Designing a minibinder for 8-oxo-dGTP diphosphatase

The target is 8-oxo-dGTP diphosphatase, with this sequence: MCTKSSLLLVVACALLDQDNRVLLAERPQGKSLAGLWEFPGGKIEQGETPEASLIRELEEELGIYVQQNDLHPLTFASYSYETFHLLMPFYICRRYEGIPQGREGQNLQWVFISDFGQYSMPDADKPLVEVLKNFLL

The starting binder is: GKIKEISFDTKSELFRELIELALEYGIEAEDLKQLKRAQKKMFEQNPYVVYAENPKKNIALLFGAKTEKSAKKLADKFEAQGYEVEIFKRKKLQ

A model of the two together, with the target as the first chain:
Amino acid sequence: MCTKSSLLLVVACALLDQDNRVLLAERPQGKSLAGLWEFPGGKIEQGETPEASLIRELEEELGIYVQQNDLHPLTFASYSYETFHLLMPFYICRRYEGIPQGREGQNLQWVFISDFGQYSMPDADKPLVEVLKNFLL
Amino acid sequence: GKIKEISFDTKSELFRELIELALEYGIEAEDLKQLKRAQKKMFEQNPYVVYAENPKKNIALLFGAKTEKSAKKLADKFEAQGYEVEIFKRKKLQ
């Protein structure tokens, strides 16, 4: 008997600096997966494009401003969980205005992709790291 | 090799697994349209695209690569982890 009840649409971004370091955000205490480091992003709201959702999330979470043409899709990921299914478009972004700040209490770290092994990440993000390594290195 | 050439007909073949899953879960038509457009942009911006799935982990990925070498390197890594992998090369228009 199929018990899956919902589809979750999420967008995320590898935000890169001039040295090809990637911005990771640590989940704050009191949230699910607290203490894990992840790519910035969030839920795609009904009727939003993935790019518009990412632009909105980057402003809300980090206080930066990104233009749609500077978001380059790298991966589309599909994860089947017991009670829901997750679809996640994943982007690379090298151009933005502002300096990222953790506006929702998250800690931020610019990390070389070769150092990602030092950071605890959700299992769902680990295949994205492999794709990103191949793209950058 | 494992590399299949495709044209820019993005409506069916490379998106099938993700589209069928989204339809199964009742995705709204406008959201599906936007996901298809985002996937088309990925194929337009990447000369190679790799499809990898792992039924034991319930994971499927569609990702871009710049060169044949990097596509094959990624494919080998995912195959070593138990994924079934296909590589697609974008056909040149002329």

All structures and binding effects here are computed predictions, not laboratory measurements.

Problem: What happens when the binder's leucine 18 goes to phenylalanine and glutamine 39 to threonine?

Solution: The variant ranks about level with the start, which is kept. Leu18, in the first helix, only grazes the target's Phe76 and Leu87, while the larger ring rests against both and reaches Ser78. Thr39 touches target Phe76 as the glutamine did. Lost contacts at the target's Gly47 and Thr49 may offset the extra packing.

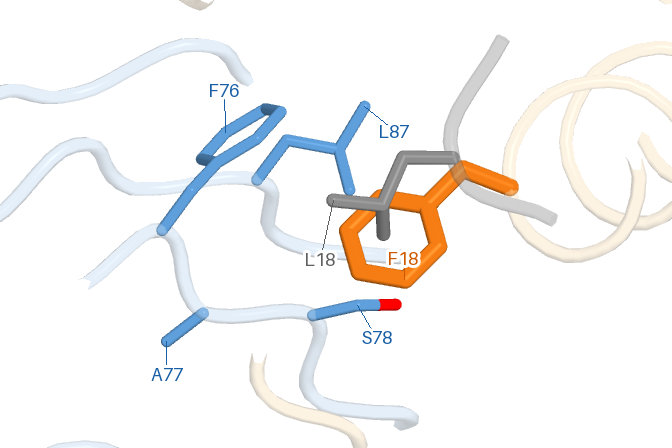
Leucine 18 to phenylalanine, with the old side chain gray, the new one orange and target Phe76, Ala77, Ser78 and Leu87 blue. In every panel, a dashed line is a polar contact in that particular model; the text follows the consensus of the predictions, so the two can differ.

Problem: How does the binder respond to changing leucine 21 to threonine?

Solution: Predicted binding is essentially unchanged, and the swap is dropped. Both side chains lie against the target's His85, so this first-helix contact appears to tolerate a smaller, more polar residue.

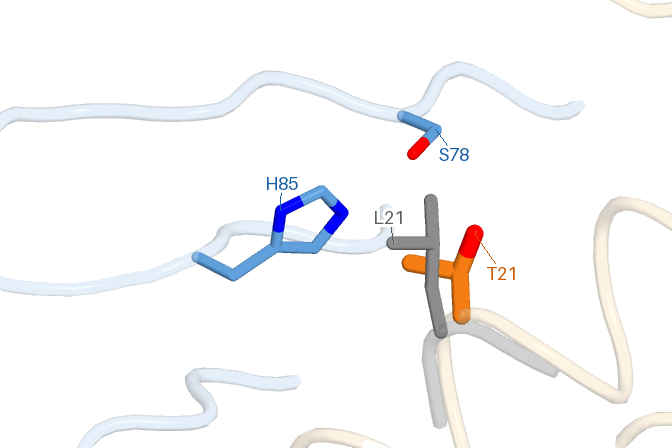
Leucine 21 to threonine, near target Ser78 and His85.

Problem: What about leucine 18 to serine together with leucine 62 to alanine?

Solution: The modelled interface deteriorates, so the start stays. Ser18 is as marginal a contact as the leucine. Ala62, in the binder's third strand, keeps its backbone hydrogen bond to target Phe76 and adds one to Thr75. These contacts don't explain the decline, though trimming two leucines may weaken the binder's own packing.

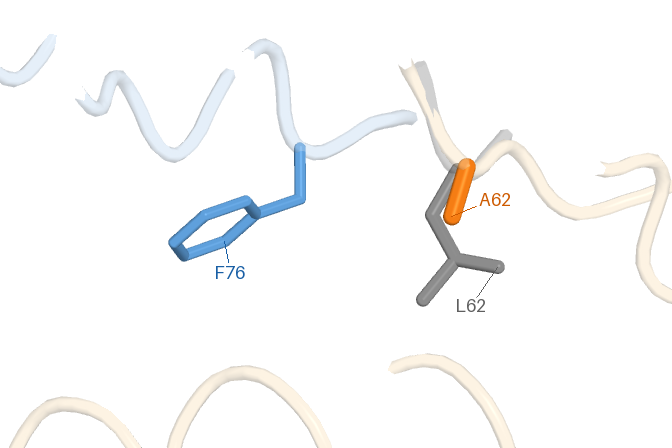
Leucine 62 to alanine, beside target Phe76.

Problem: In the loop after the binder's first helix, what comes of isoleucine 27 to phenylalanine and glutamate 28 to aspartate?

Solution: This variant ranks lower and is set aside. Phe27 keeps the isoleucine's contact with target Leu7 and extends to Ser6, but the shorter Asp28 gives up a faint touch on Gln46. Farther away, binder Phe78 leaves target Pro127. Neither swap can be singled out as the cause.

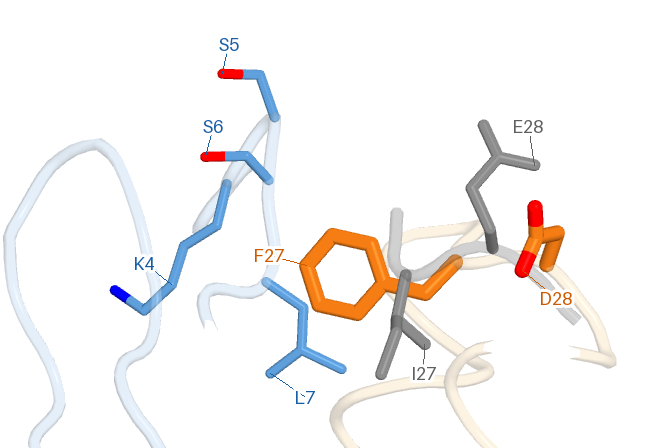
Isoleucine 27 to phenylalanine and glutamate 28 to aspartate, superposed near target Lys4, Ser5, Ser6 and Leu7.

Problem: What does phenylalanine 63 to isoleucine do in the binder's third strand?

Solution: The modelled interface improves, making this the best design so far. The ring touched the target's Thr75 and Val131, whereas isoleucine touches only Val131. Binder Tyr25 also gains target Ser5, while binder Phe78 loses Pro127. Branched side chains favor strands, and a compact hydrophobic one may simply fit better here.

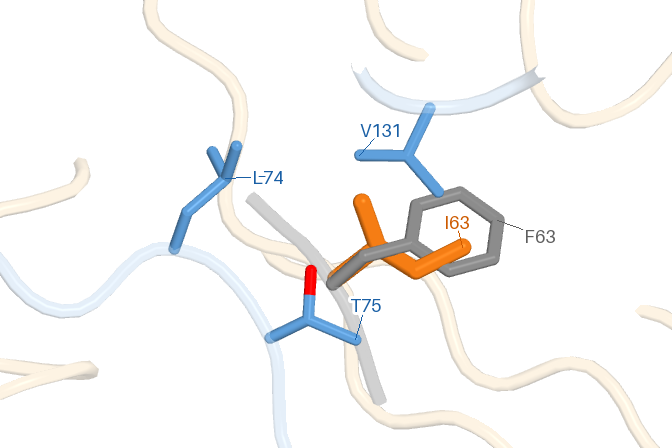
Phenylalanine 63 to isoleucine, with target Leu74, Thr75 and Val131.

Problem: With Ile63 in place, what follows from alanine 38 to threonine and alanine 60 to arginine?

Solution: The pair is predicted to improve binding, and both swaps are carried forward. Ala38, in the second helix, touched only target Phe76. Threonine also reaches Pro73 and Tyr91 and hydrogen-bonds to Glu51, its methyl and hydroxyl suiting a patch that is partly greasy and partly charged. Arg60 simply keeps the backbone bond to target Ser78. The contacts point toward Thr38, although the swaps arrive together.

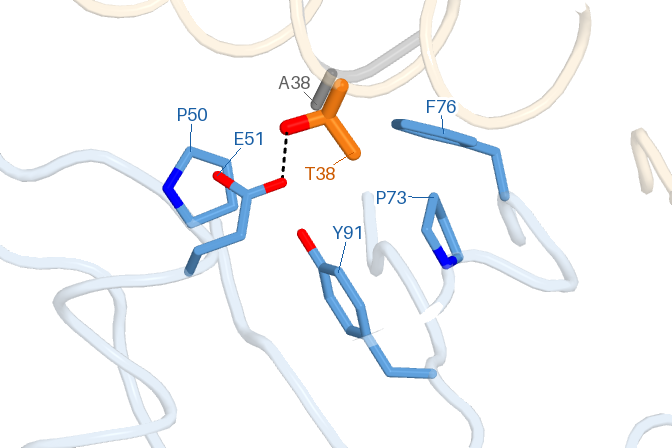
Alanine 38 to threonine, among target Pro50, Glu51, Pro73, Phe76 and Tyr91.

Problem: What if arginine 60 goes to alanine and glutamine 81 to lysine?

Solution: The ranking hardly moves, so the best design so far stands. Ala60 makes the same backbone bond to target Ser78, and Lys81, in the third helix, lies against target Glu130, which glutamine only brushed. Losing the arginine at no evident cost suggests that Thr38 supplied the previous gain, unless Lys81 is compensating.

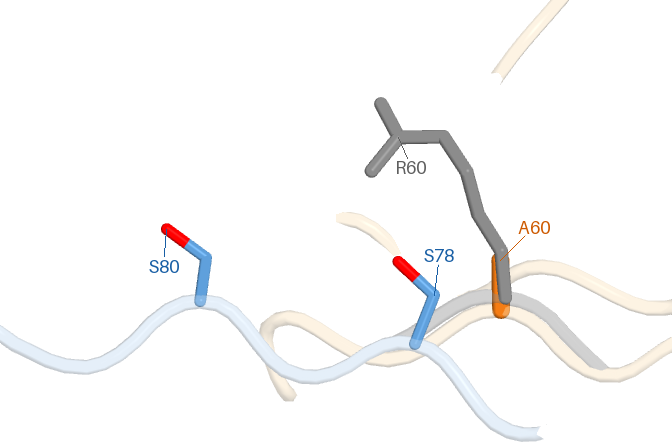
Arginine 60 to alanine, across from target Ser78 and Ser80.

Problem: How do glutamine 34 to leucine and leucine 62 to phenylalanine fare?

Solution: The modelled interface is about as good as before, and neither swap is kept. Leu34, in the second helix, adds target Gly47 to the existing Thr49 contact. Phe62 retains its backbone bond to target Phe76 and now packs against that residue too. However, binder Met42 loses Phe76, so packing seems to be redistributed with little net gain.

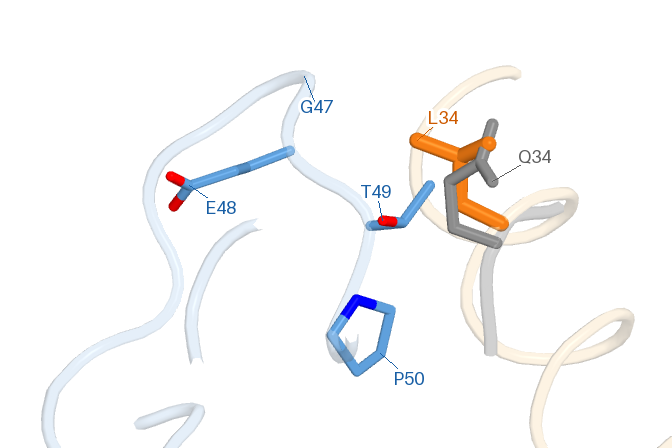
Glutamine 34 to leucine, near target Gly47, Glu48, Thr49 and Pro50.

Problem: What is the effect of glutamine 81 to phenylalanine alone?

Solution: There is no appreciable change in rank, and Gln81 stays. The ring settles against the target's Glu130, which glutamine scarcely reached. A nonpolar ring offers a carboxylate little, which may be why the closer contact goes unrewarded.

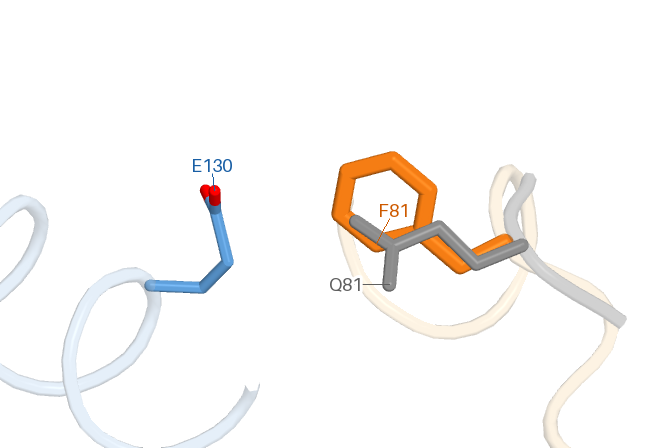
Glutamine 81 to phenylalanine, next to target Glu130.

Problem: Where do isoleucine 63 to glutamine and leucine 74 to tyrosine leave the binder?

Solution: They leave predicted binding roughly where it was, and are not adopted. Gln63 still touches target Val131 and adds hydrogen bonds to its backbone and to Asn134. Tyr74, in the third helix, meets Asn134 as leucine did. Meanwhile binder Leu62 loses its backbone bond to target Phe76, perhaps cancelling the polar gains.

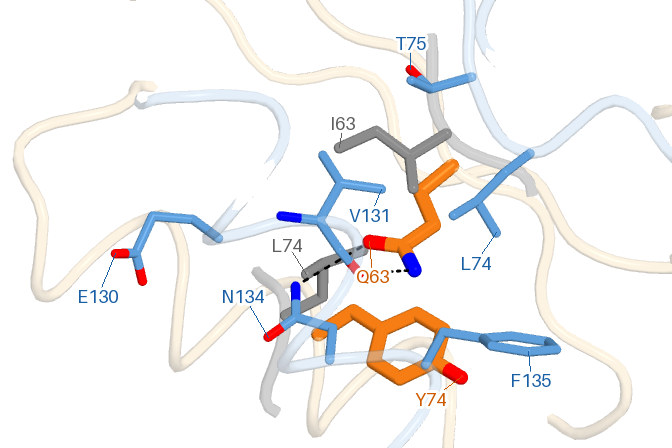
Isoleucine 63 to glutamine and leucine 74 to tyrosine, with target Leu74, Thr75, Glu130, Val131, Asn134 and Phe135.

Problem: What happens with methionine 42 to phenylalanine and phenylalanine 78 to leucine?

Solution: The variant ranks far lower and is discarded. Met42, in the second helix, lies along the target's Pro73, Leu74, Thr75 and Phe76. The rigid ring misses Thr75, and nearby binder Thr38 loses target Pro73 and Tyr91. In the third helix, Leu78 fails to maintain the phenylalanine's contacts with target Glu130 and Val131. Either disruption could contribute.

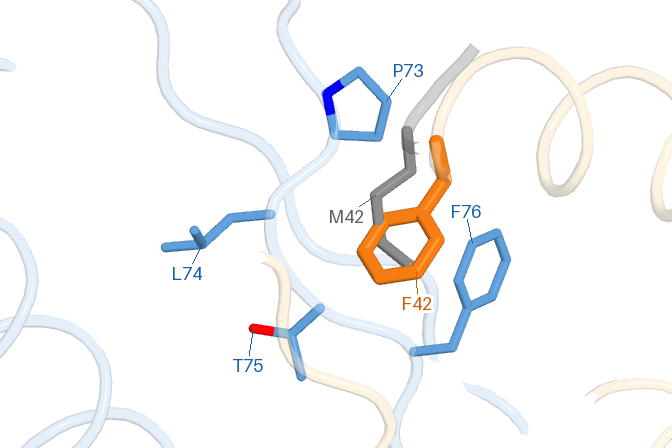
Methionine 42 to phenylalanine, against target Pro73, Leu74, Thr75 and Phe76.

Problem: In the binder's third strand, what results from asparagine 58 to glutamate and leucine 61 to arginine?

Solution: The modelled interface deteriorates sharply, and both swaps are dropped. Glu58 loses the backbone bond to target Ser80, and Arg61 abandons Ala77 for Tyr79. The binder shifts, breaking the bond between its Thr38 and target Glu51. A long, charged side chain probably suits the nonpolar spot by Ala77 poorly, though Glu58 may share the blame.

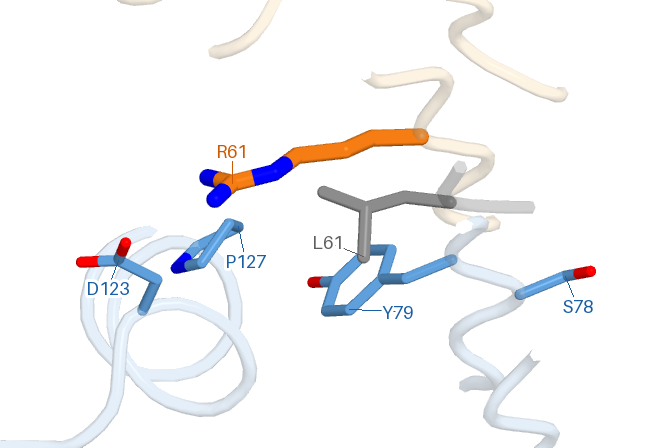
Leucine 61 to arginine, superposed near target Ser78, Tyr79, Asp123 and Pro127.

Problem: How about leucine 18 to glutamine with methionine 42 to glutamate?

Solution: These swaps are predicted to impair binding severely, so neither survives. Gln18 trades packing on target Phe76 for a hydrogen bond to Ser78. Glu42 keeps Phe76 and reaches Pro89 but loses Pro73, Leu74 and Thr75. The binder moves, and its Thr38 again lets go of target Glu51. Placing a charge on this largely nonpolar patch is a plausible cost.

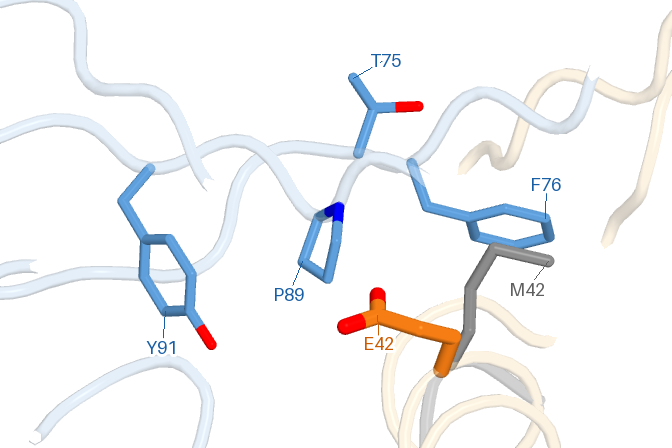
Methionine 42 to glutamate, superposed near target Thr75, Phe76, Pro89 and Tyr91.

Problem: What do glutamine 39 to histidine and leucine 61 to glutamate bring?

Solution: The variant ranks much lower and is not retained. Gln39 had rested on target Phe76 and Leu61 on Ala77, but now the binder cannot be placed reliably, so its new contacts are unknown. Both charged replacements for Leu61 accompany large declines, suggesting a need for a hydrophobic residue, though neither is tested alone.

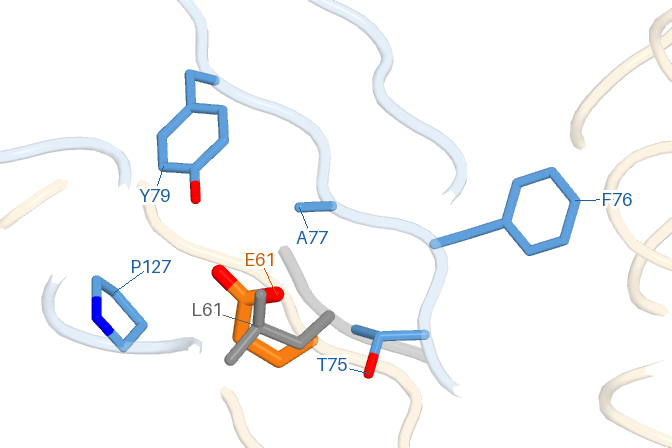
Leucine 61 to glutamate, laid onto the earlier pose near target Thr75, Phe76, Ala77, Tyr79 and Pro127.

Problem: What comes of glutamine 45 to glutamate and arginine 60 to serine?

Solution: The variant ranks higher and becomes the best design so far. Glu45, in the second helix, keeps the hydrogen bond to target His72, which a carboxylate may accept more strongly. Ser60 keeps the backbone bond to target Ser78. Elsewhere, binder Glu17 bonds to Ser78, Leu21 reaches target Leu87, and Leu35 replaces Asp31 against target Leu9. The gain cannot be assigned to either swap.

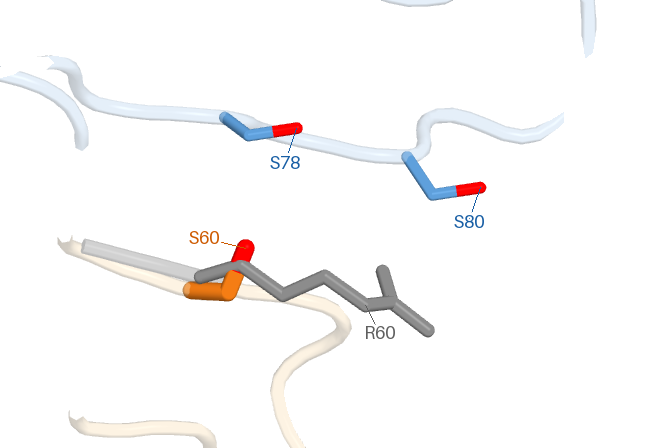
Arginine 60 to serine, across from target Ser78 and Ser80.

Problem: On this new background, how do leucine 18 to phenylalanine and asparagine 58 to glycine perform?

Solution: The modelled interface deteriorates, and the pair is left behind. Phe18 presses on target Ser78 and Leu87, where leucine merely skimmed Leu87, but binder Glu17 and Leu21 lose their holds on those same residues. The ring may be crowding its neighbors. Gly58 keeps the backbone bond to target Ser80 while giving up packing there.

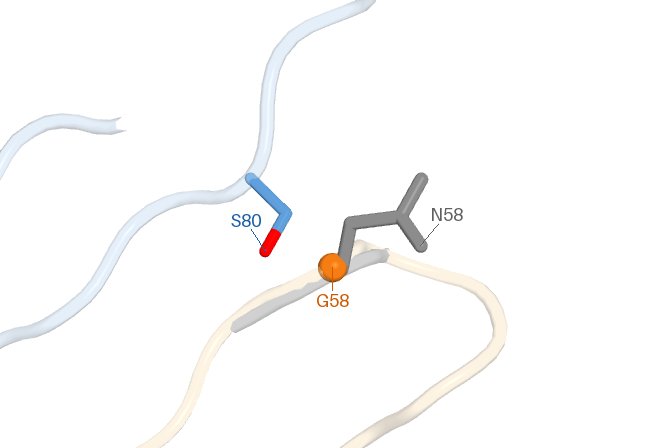
Asparagine 58 to glycine, beside target Ser80.

Problem: What if leucine 18 to phenylalanine is paired with aspartate 31 to glutamine?

Solution: This combination is predicted to impair binding and is also dropped. Phe18 covers target Phe76, Ser78 and Leu87, and again the contacts of binder Glu17 and Leu21 with Ser78 and Leu87 vanish. Gln31, unlike the aspartate, reaches target Leu9, but binder Leu35 loses it. The ring seems to compete with contacts that the starting design lacked, which could explain why it looked harmless there.

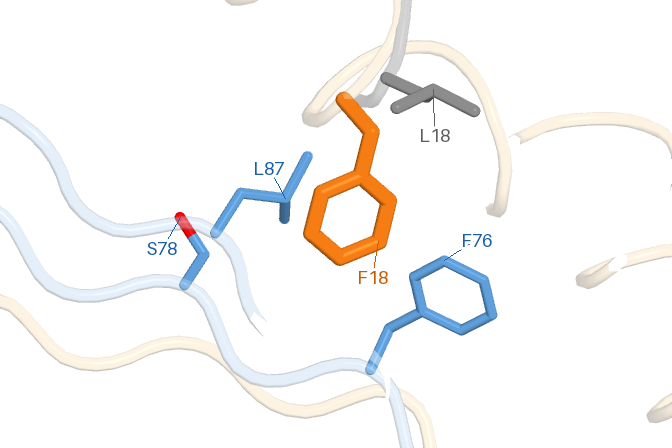
Leucine 18 to phenylalanine, with target Phe76, Ser78 and Leu87.

Problem: What is the result of methionine 42 to tyrosine and lysine 73 to leucine?

Solution: The ranking falls steeply, leaving the best design so far in place. Tyr42 hydrogen-bonds to the backbone of target Leu74, yet repeats the phenylalanine's pattern: it misses Thr75, and binder Thr38 loses target Pro73 and Tyr91. Position 73, in the third helix, hardly reaches target Asn134 with either side chain. Excess bulk at 42 is the likelier explanation.

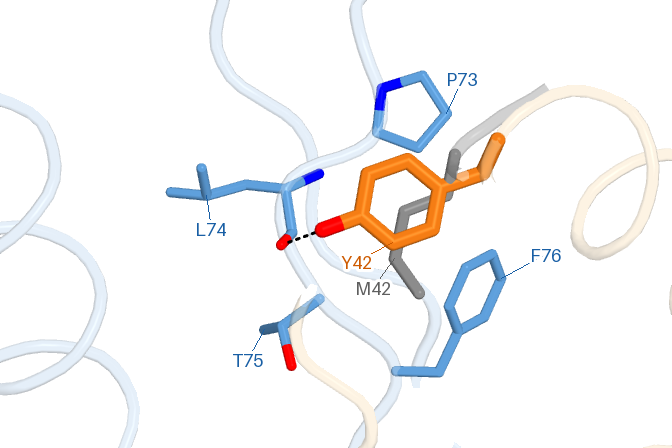
Methionine 42 to tyrosine, against target Pro73, Leu74, Thr75 and Phe76.

Problem: How does the third strand take asparagine 58 to glycine with isoleucine 59 to valine?

Solution: Predicted binding holds about steady, and the swaps are not kept. Gly58 loses packing on target Ser80 but preserves the backbone bond, and Val59 touches target Tyr79 as isoleucine did. Glycine's tolerance here adds to the suspicion that Phe18 caused the decline when the two were paired.

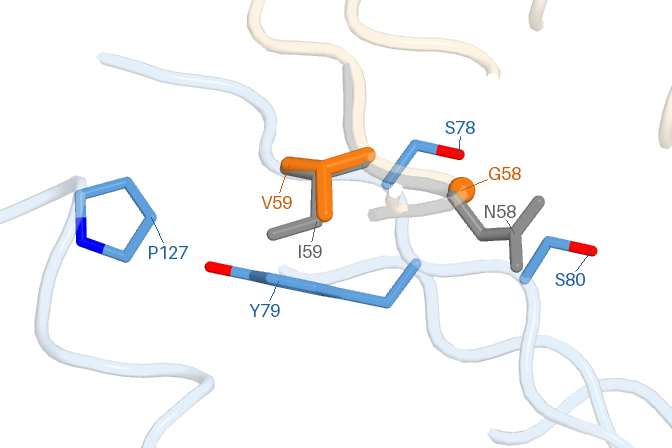
Asparagine 58 to glycine and isoleucine 59 to valine, near target Ser78, Tyr79, Ser80 and Pro127.

The best design overall ranks far higher than the start and has a confidently predicted interface. It carries Thr38, Glu45, Ser60 and Ile63, and its sequence is: GKIKEISFDTKSELFRELIELALEYGIEAEDLKQLKRTQKKMFEENPYVVYAENPKKNISLLIGAKTEKSAKKLADKFEAQGYEVEIFKRKKLQ

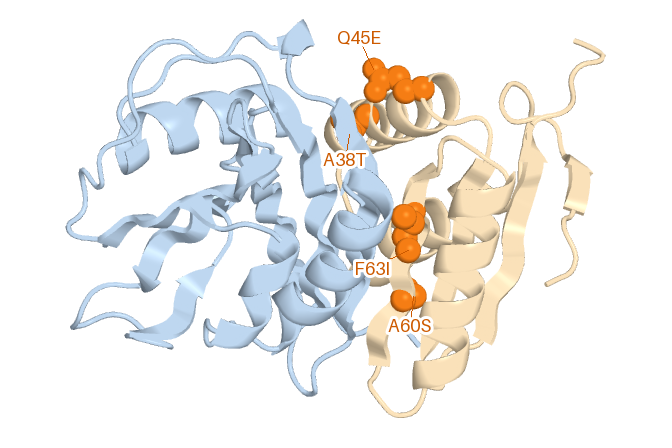
The final complex, with the target pale blue, the binder pale orange and side chains that differ from the start as orange spheres.

The predictions favor a binder whose strand pairs with the target's, with positions 58, 60, 62 and 64 making backbone bonds to target Ser80, Ser78, Phe76 and Leu74. Side chains can vary at 58, 60 and 62, but hydrophobic Leu61 is favored against target Thr75, Ala77 and Pro127. Against target Val131, isoleucine at 63 does better than phenylalanine.

In the second helix, the models favor flexible, nonpolar Met42 along target Pro73 to Phe76, small Thr38 bonding to target Glu51, and a hydrogen-bond partner for target His72 at 45. At the flanks, binder Leu21, Tyr25 and Ile27 cover target Leu7, His85 and Leu87, while binder Lys77 forms a salt bridge with target Glu130 and binder Phe78 rests on Glu130 and Val131.

The changes to avoid, all inferred from paired swaps, are charge at 42 or 61, rings at 42, a smaller residue at 78, and bulk at 18 once its neighbors engage the target. Added contacts often bring no predicted gain when they come at the expense of existing ones.